# A nanobody against Imperialibacter thiamine pyrophosphokinase

Thiamine pyrophosphokinase converts thiamine into the cofactor thiamine pyrophosphate. The target in this study was the Imperialibacter protein, or possibly one domain of it.

Target sequence: MSSHHIVRDEQEPALLVLNATWLRNETLASLLEWSPTIVVPAGEVEVLTTLGIKPDVVVATHEEKMEHAAIWEAFAPLTILERTSEQPAVIAALHYLLANKYKAVNIFASPFDLSLSEFALFFANMDIVFYSEGSRWLWIRQGKYSKWLPAGTKLSIKSLDEPQEFMWSGFTAKPPKQLLDKATLSIGKDSLVSIQSGQPFLLEEQL

The site combined helical surfaces with their adjoining loops. On the target, Leu23, Ala29, Leu32, Leu51, Ile53 and Phe75 offered nonpolar surface, while Glu26, Glu33, Lys54 and Asp56 supplied charge. The loops at Trp34–Thr37 and Gly52–Lys54 presented backbone groups for hydrogen bonding.

The binder was a 113-residue nanobody, numbered here sequentially along the chain rather than by an antibody scheme.

Starting sequence: QVQLVESGGGLVQPGRSLRLSCAASGYLFRKFSAAWYRQAPGKQRELVASIDFGGSTKYADSVKGRFTISRDNGKNTVYLQMNSLKPEDTAVYYCNVALFKYWGQGTQVTVSS

Computed backbone of the complex, before any changes:
Amino acid sequence: MSSHHIVRDEQEPALLVLNATWLRNETLASLLEWSPTIVVPAGEVEVLTTLGIKPDVVVATHEEKMEHAAIWEAFAPLTILERTSEQPAVIAALHYLLANKYKAVNIFASPFDLSLSEFALFFANMDIVFYSEGSRWLWIRQGKYSKWLPAGTKLSIKSLDEPQEFMWSGFTAKPPKQLLDKATLSIGKDSLVSIQSGQPFLLEEQL
Amino acid sequence: QVQLVESGGGLVQPGRSLRLSCAASGYLFRKFSAAWYRQAPGKQRELVASIDFGGSTKYADSVKGRFTISRDNGKNTVYLQMNSLKPEDTAVYYCNVALFKYWGQGTQVTVSS
């Protein structure tokens, strides 16, 4: 089709749909406009296809695969990624994406519904963004965030290693230096804000 | 960034046929369901036909047996074959893809003696 295959060595972020009903939200659905690889656990396939979307990869136990094999034949080409019942679908999916050289993934899930202690390998090797119905959560790998933000912007910070120490600048009302869990920050006027810790953290941006 | 271009409309006499085409820019129709809608002046836009990524079709009762939706994933195109056209089929016809609420300019179909 196109002589412009120069960028094909860099894959677009995959979309890991742990909750397919969230695609009814227009902002979240816009992530499909770039035709990402769509990865979905077996239990979400029916919702996804009802919305008119074909998965590329289905993460399924052996039992789920055998139960749905005939129905899923209609979705060719399709990769069925088998997992054990003990392995979370999200973890199986991330191993698959890492093995297939994906450098980024957008995950439809709240990070607080996941066991993020199991994500260390993936945080180290991939850019991961969690999307929920009102916000996205960024993994700040370097422990430093700096951005010019307009007045009225709200941010939330979630510590993974409790307690965690932070250095703040550019905010009108600063949280304490040590967080046990989460803090929400508001920007009182247009400013360059900085959030720094000696360890990584999650940052929420409203959508 | 989603661009949909409808074509193939025109003025025809009752009982004649038209074939509408919908080309999508840069998108893989293979991965998404597609549909044709129509809107007559002063009326709400209504679903005419849909085709899913596996090829299963659905039709409005008013067009069953006369209209056929199809797709050619190699050409990234969806078609609507409209046979036995009636004056009540007069409308602007639009195509659409899955969840996306993007509408093109549409193509006018006028059935008049």

All structures and outcomes below were computed, and none was tested by experiment. Each mutant was made from the best design so far, the incumbent, and compared with it.

## CDR1 and the nonpolar patch

The Phe32→Ile mutant was predicted to be less able to bind the target than the starting design. The binder's Phe32 had rested against target Leu32 and Ile53, and with isoleucine in its place no reliable binding pose emerged. Isoleucine is also hydrophobic, but it is shorter and branches close to the backbone, so it may have covered this patch less well than the flat ring. The mutation was not kept.

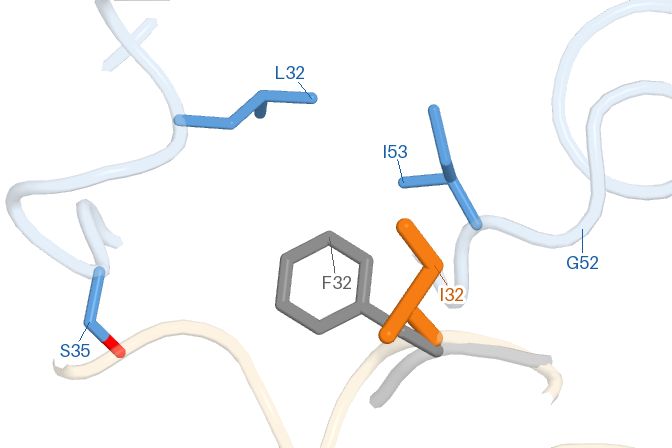
Phe32→Ile beside target Leu32, Ser35, Gly52 and Ile53, with the old side chain in gray, the new one in orange and the target's residues in blue. Each close-up shows one of several predicted models, with close polar atoms joined by dashes; the discussion ignores those that don't recur across predictions.

For Leu28→Gln/Phe32→Ile, the prediction in a word was better. The binder's Ile32 now lay against target Ile53, though it lacked the ring's contact with target Leu32. The binder's Tyr27 took up that leucine, the backbone of its Gly26 hydrogen-bonded to that of target Trp34, and the backbone of its Gln1 bonded to target Glu33.

Since Ile32 alone had fared worse, Gln28 made the difference in this background. Its own contacts did not explain why, for it only grazed target Ser35, as leucine had. It may have helped the loop settle differently. The double mutant became the incumbent.

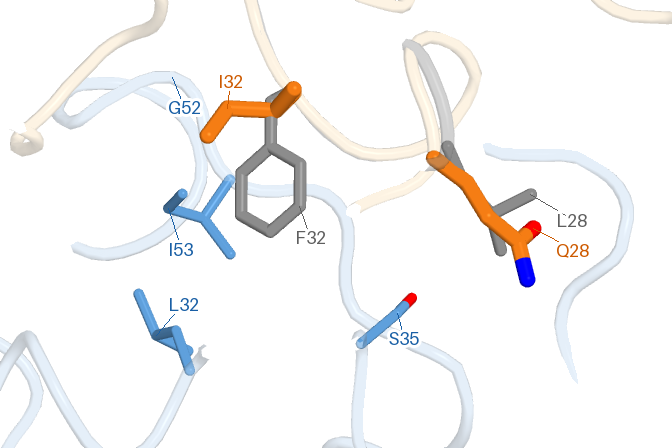
Leu28→Gln/Phe32→Ile, shown with target Leu32, Ser35, Gly52 and Ile53.

The Arg30→Glu/Ile32→Lys mutant was assessed next, and its predicted binding was far weaker than the incumbent's. No dependable pose was found. The binder's Arg30 had been close to the like charge of target Lys54, so glutamate might have been expected to help. However, lysine put a charge where Ile32 had met the nonpolar side chain of target Ile53. The cost of burying that charge was a plausible cause, although the mutations were not separated, and both were dropped.

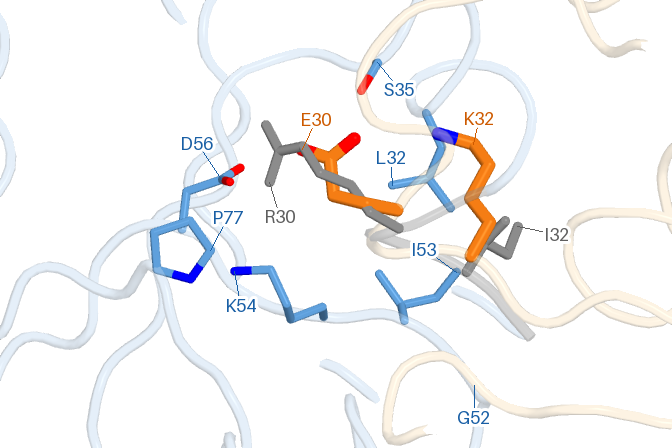
Arg30→Glu/Ile32→Lys superimposed on the earlier design's pose, near target Leu32, Ile53, Lys54 and Asp56.

## The target backbone along CDR1

Ser33→Arg was predicted to leave the binder better able to bind the target. The binder's Ser33 had lain against target Gly52, and their backbones were hydrogen-bonded. Arginine preserved this arrangement and added a side-chain hydrogen bond to the backbone of target Thr50, while the binder's Gln1 lost its bond to target Glu33. Carbonyl oxygens near the end of a helix often lack partners, and a long, positively charged donor suits them well. That probably accounted for the gain, and Arg33 was carried forward.

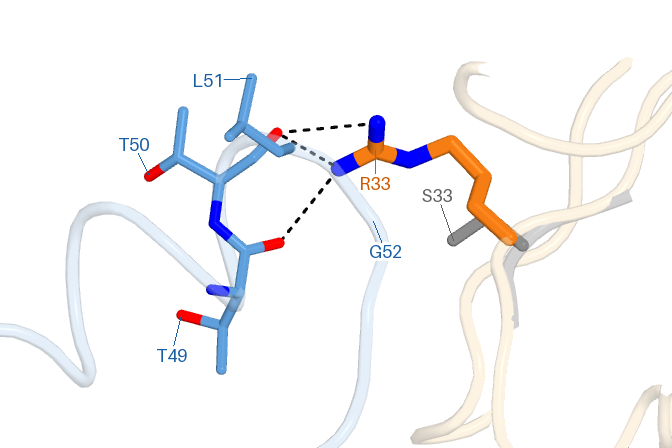
Ser33→Arg alongside target Thr49, Thr50, Leu51 and Gly52.

The computed verdict on Gly26→Arg/Phe100→Met was, in a word, better. The binder's Gly26 had paired with the backbone of target Trp34. Arg26 instead leaned against that tryptophan and used its own backbone to bond to target Ser35. In CDR3, Phe100 had covered target Leu32 and Glu33, whereas Met100 made no lasting contact.

Neighboring binder residues also shifted: Tyr27 exchanged target Ser35 for Glu33, and Leu99 exchanged target Leu51 for Ala29. Arginine's long, flat-ended side chain is a good partner for an aromatic ring, but removing Phe100 could also have made room for CDR1. Neither mutation could be credited alone, and both entered the incumbent.

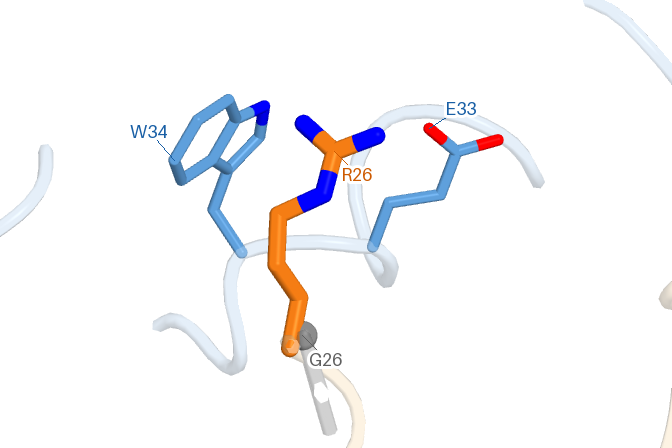
Gly26→Arg next to target Glu33 and Trp34.

When Gln28→Ser/Arg33→Gln was assessed, its modelled binding was far weaker than the incumbent's. By this stage the binder's Gln28 lay against target Ser35 and bonded to it through the backbone. Serine kept the bond but lost the packing. The binder's Gln33 still held target Gly52 but made no bond to target Thr50, perhaps because it was shorter and uncharged.

The binder's Arg26 also lost its bond to target Ser35, although Leu99 regained target Leu51. With losses at both ends of CDR1, the cause could not be assigned to either mutation. The incumbent stood.

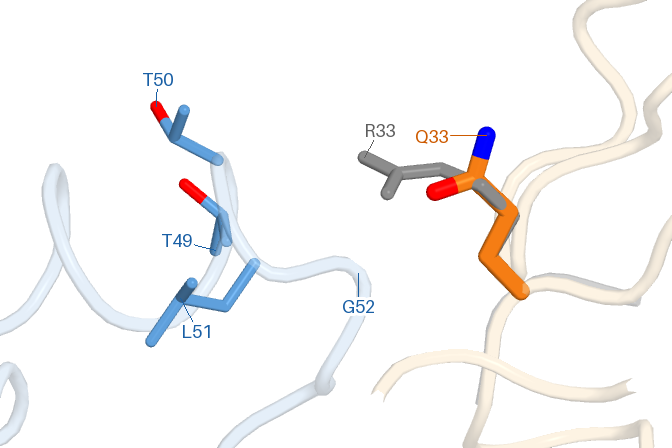
Arg33→Gln with target Thr49, Thr50, Leu51 and Gly52.

The Gln28→Ile mutant was expected to be less able to bind the target. Isoleucine gave up both the hydrogen bond and the packing at target Ser35, and merely brushed target Leu32. The binder's Tyr27 now bonded to Ser35 in place of Arg26 and left target Glu33, which the binder's Tyr102 touched instead. A branched, nonpolar side chain apparently disturbed the fit of CDR1 along this polar edge, and Gln28 was retained.

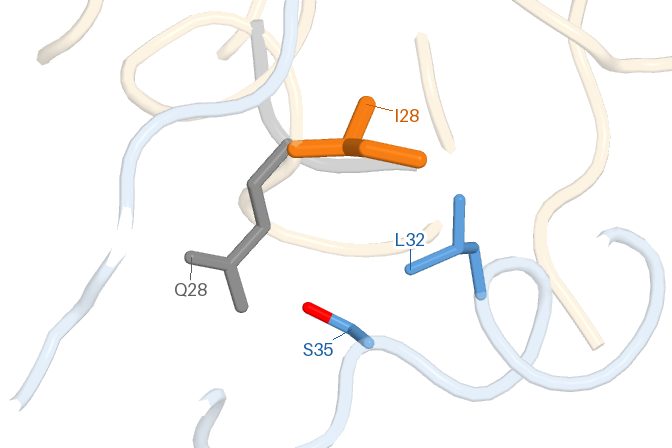
Gln28→Ile near target Leu32 and Ser35.

In a word, the prediction for Gln28→Leu/Gly54→Ile was worse. The restored Leu28 rested on target Ser35 without glutamine's backbone hydrogen bond. In CDR2, Gly54 had scarcely reached target Ala74, whereas Ile54 pressed against both Ala74 and Phe75. The binder's Val2 also gained contact with target Glu33.

The added nonpolar contact thus brought no net benefit. A preference for glutamine at 28 was consistent with the earlier mutants, but replacing a flexible glycine might also have strained CDR2. Neither mutation was adopted.

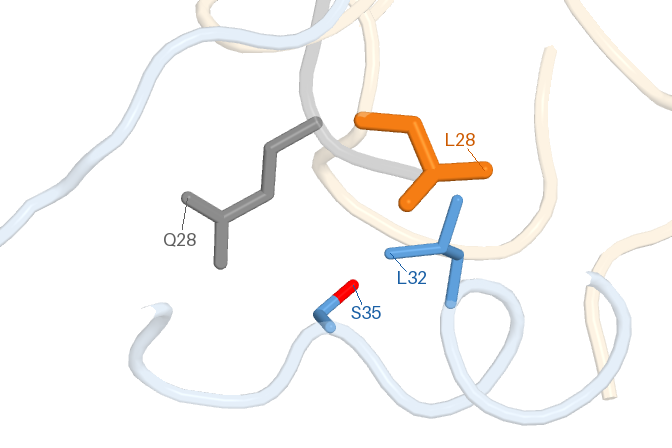
Gln28→Leu beside target Leu32 and Ser35.

## CDR2 and the surface from Thr49 to Phe75

The Phe53→Leu mutant had predicted binding far weaker than that of the incumbent. The binder's Phe53 had spread across target Thr49, Gly52, Ile53, Lys54 and Phe75, and with leucine no credible pose remained. Glycine leaves the target's backbone open to a flat ring, while a neighboring phenylalanine offers aromatic contact. Leucine presumably lacked the size and shape to use both, and it was discarded.

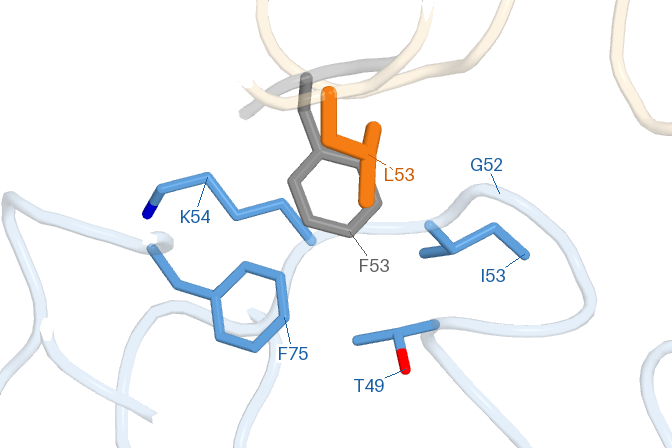
Phe53→Leu among target Thr49, Gly52, Ile53, Lys54 and Phe75.

Phe53→Tyr was predicted to leave the binder far less able to bind the target. Tyrosine touched the same target residues as phenylalanine, so the contacts did not explain the loss. One possibility was that its hydroxyl was crowded, or shielded from water without gaining a hydrogen-bond partner. Taken with leucine, the result suggested that the position needed an aromatic ring with no polar tip. Phe53 stayed.

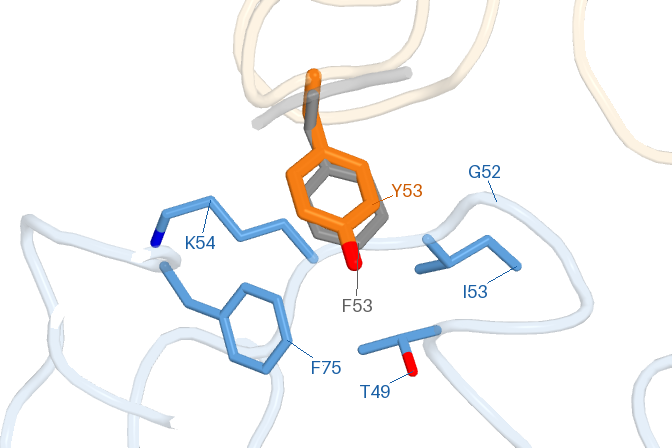
Phe53→Tyr among target Thr49, Gly52, Ile53, Lys54 and Phe75.

## CDR1 from Trp34 to Asp56 of the target

For Arg26→Gln/Arg33→His, the short computed verdict was much worse. The binder's Arg26 had engaged target Trp34 and Ser35, and its Arg33 had held target Thr50 and Gly52. Without them the mutant could not be placed on the target with confidence. Both replacements shortened the side chain and removed all or most of its charge, which may have loosened CDR1 at each end. Their separate costs were unknown, and both arginines remained.

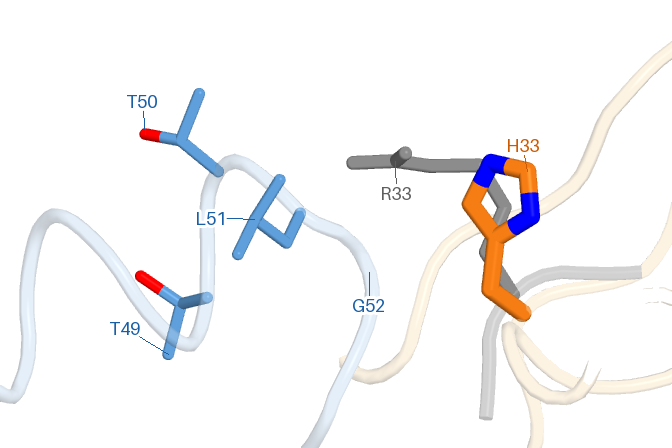
Arg33→His overlaid on the earlier design's pose, with target Thr49, Thr50, Leu51 and Gly52.

On assessment, Ile32→His/Phe53→Tyr had far weaker predicted binding than the incumbent. The binder's Ile32 and Phe53 had both touched target Ile53, and the mutations introduced polar groups at each contact. Tyr53 alone had been very costly but had retained a pose, whereas this pair yielded no reliable one. Histidine therefore seemed to be a further liability against the nonpolar patch. The incumbent was unchanged.

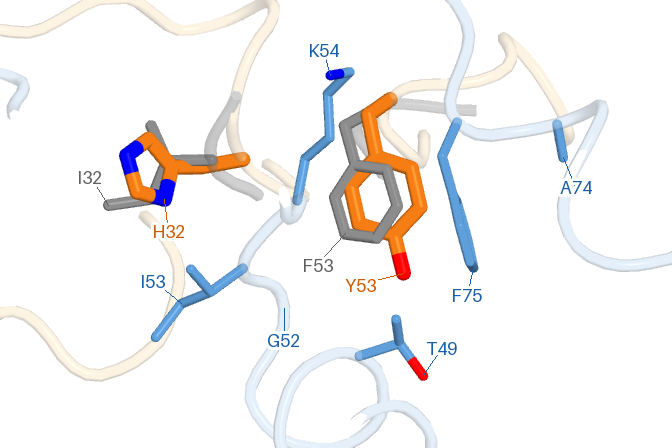
Ile32→His/Phe53→Tyr with target Thr49, Gly52, Ile53, Lys54, Ala74 and Phe75.

The Tyr27→Gln/Lys31→Trp mutant was predicted to be far less able to bind the target, and its pose was uncertain. The binder's Tyr27 had covered target Leu32 and Glu33. Its Lys31 had formed a salt bridge with target Asp56, a hydrogen bond to the backbone of target Pro36 and a backbone pairing with target Lys54. Tryptophan could not supply the salt bridge and was probably too bulky, while glutamine lacked tyrosine's broad face. Either change might have sufficed, and neither was kept.

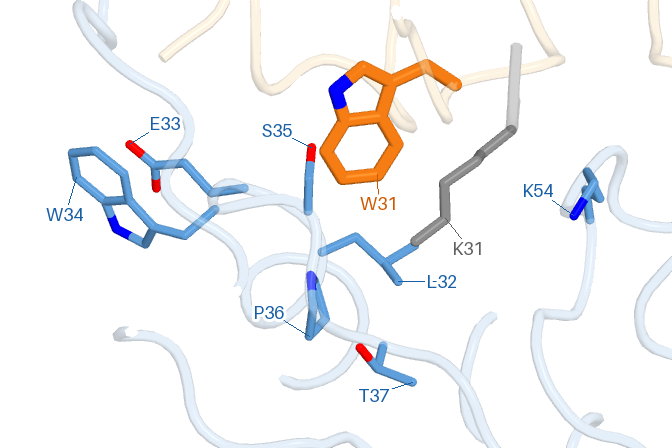
Lys31→Trp near target Leu32 through Thr37 and Lys54.

Summed up briefly, Arg30→Lys/Arg33→Tyr was predicted to be much worse. Again no trustworthy pose was obtained. The binder's Arg30 had only skimmed target Lys54 and Asp56, and lysine preserved its charge. Suspicion therefore fell more on Tyr33, which put a rigid, neutral ring where arginine had reached to the backbone of target Thr50. No single mutant confirmed this inference, and the pair was set aside.

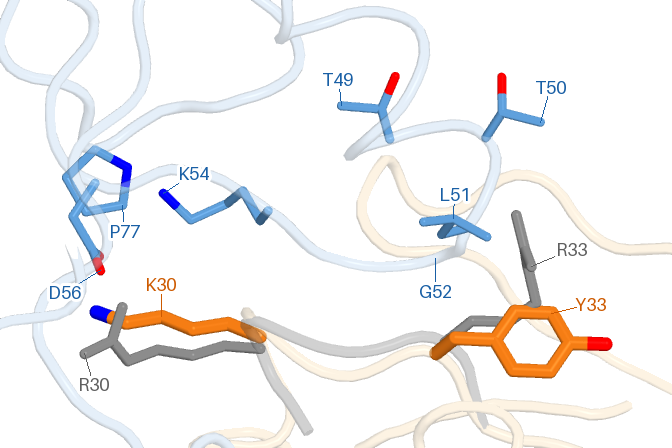
Arg30→Lys/Arg33→Tyr laid onto the earlier design's pose, with target Thr49 through Gly52, Lys54 and Asp56.

## CDR3 and its CDR1 neighbors

The Leu99→Ile mutant had modelled binding on par with the incumbent's. Isoleucine kept the contacts with target Leu23 and Ala29, but neither it nor the binder's Ile32 still rested on target Ile53. The binder's Gln3 gained a hydrogen bond to target Glu33, and Arg26 moved its backbone bond from target Ser35 to Trp34. These gains and losses appeared to balance, suggesting some tolerance of side-chain shape here. With no clear advantage to the change, Leu99 was retained.

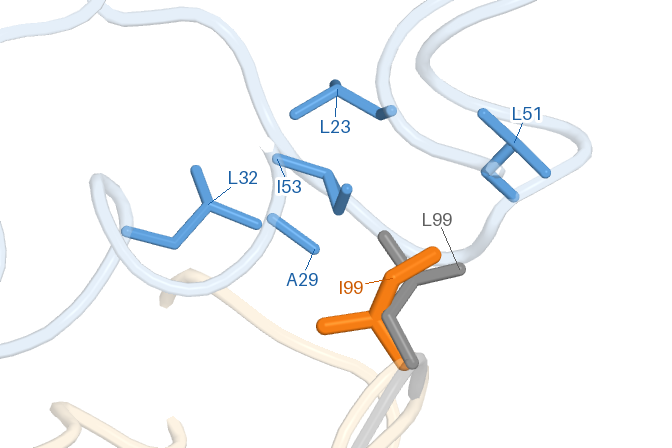
Leu99→Ile among target Leu23, Ala29, Leu32, Leu51 and Ile53.

Arg26→Gly/Arg33→Ala was expected to leave the binder far less able to bind the target. The binder's Gly26 returned to backbone pairing with target Trp34, giving up arginine's packing there and its bond to target Ser35. Its Ala33 held target Gly52 but had no means of bonding to Thr50. The binder's Leu99 moved from target Ala29 to Leu51, and Val2 touched target Glu33. Backbone pairing apparently could not compensate for the loss of the long side chains, and the mutant was not adopted.

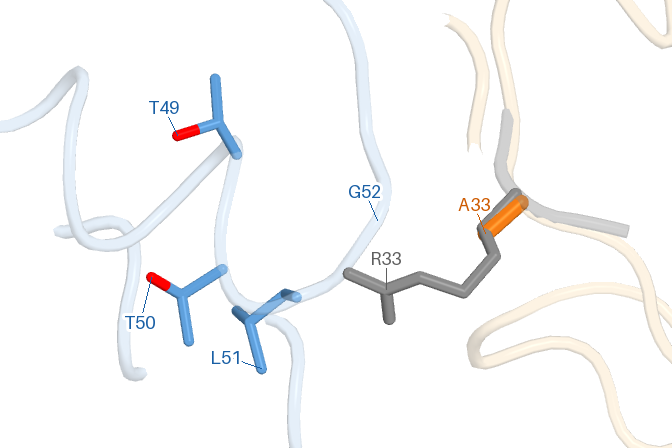
Arg33→Ala beside target Thr49, Thr50, Leu51 and Gly52.

## The assembled interface

The best design overall carried Gly26→Arg/Leu28→Gln/Phe32→Ile/Ser33→Arg/Phe100→Met. Its predicted binding was far better than that of the starting design, and its interface was modelled with confidence.

Final sequence: QVQLVESGGGLVQPGRSLRLSCAASRYQFRKIRAAWYRQAPGKQRELVASIDFGGSTKYADSVKGRFTISRDNGKNTVYLQMNSLKPEDTAVYYCNVALMKYWGQGTQVTVSS

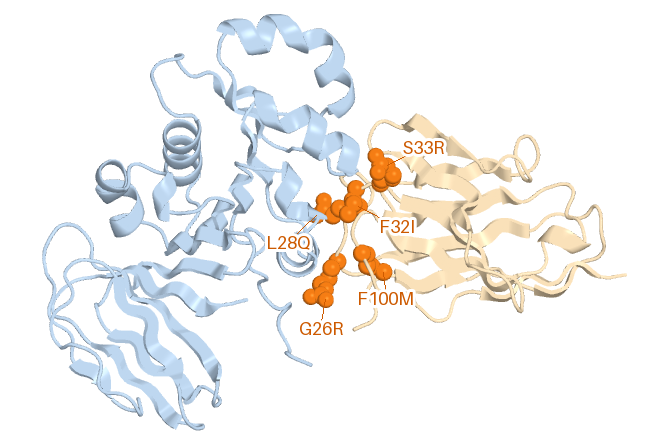
The whole final complex, with the target in pale blue, the binder in pale orange and the side chains that differ from the start as orange spheres.

The predictions favored a binder whose CDR1 followed the target's exposed backbone. Arg33 supplied a long donor for target Thr50, and Lys31 paired its charge with target Asp56. Arg26 lay on target Trp34, Tyr27 covered target Leu32 and Glu33, and Gln28 suited the edge at target Ser35 better than isoleucine or, apparently, leucine. The evidence for binder positions 26, 27 and 31 came only from paired mutations.

Around target Ile53, the predictions favored nonpolar side chains: phenylalanine specifically at binder position 53, and isoleucine at 32 provided Gln28 accompanied it. In CDR3, leucine or isoleucine at 99 served target Leu23 and Ala29, Lys101 lay against target Glu26, and position 100 needed no steady contact. The changes to avoid were a smaller or hydroxyl-bearing side chain at 53 and, less certainly, a polar or charged one at 32 or the loss of Arg33 or Lys31.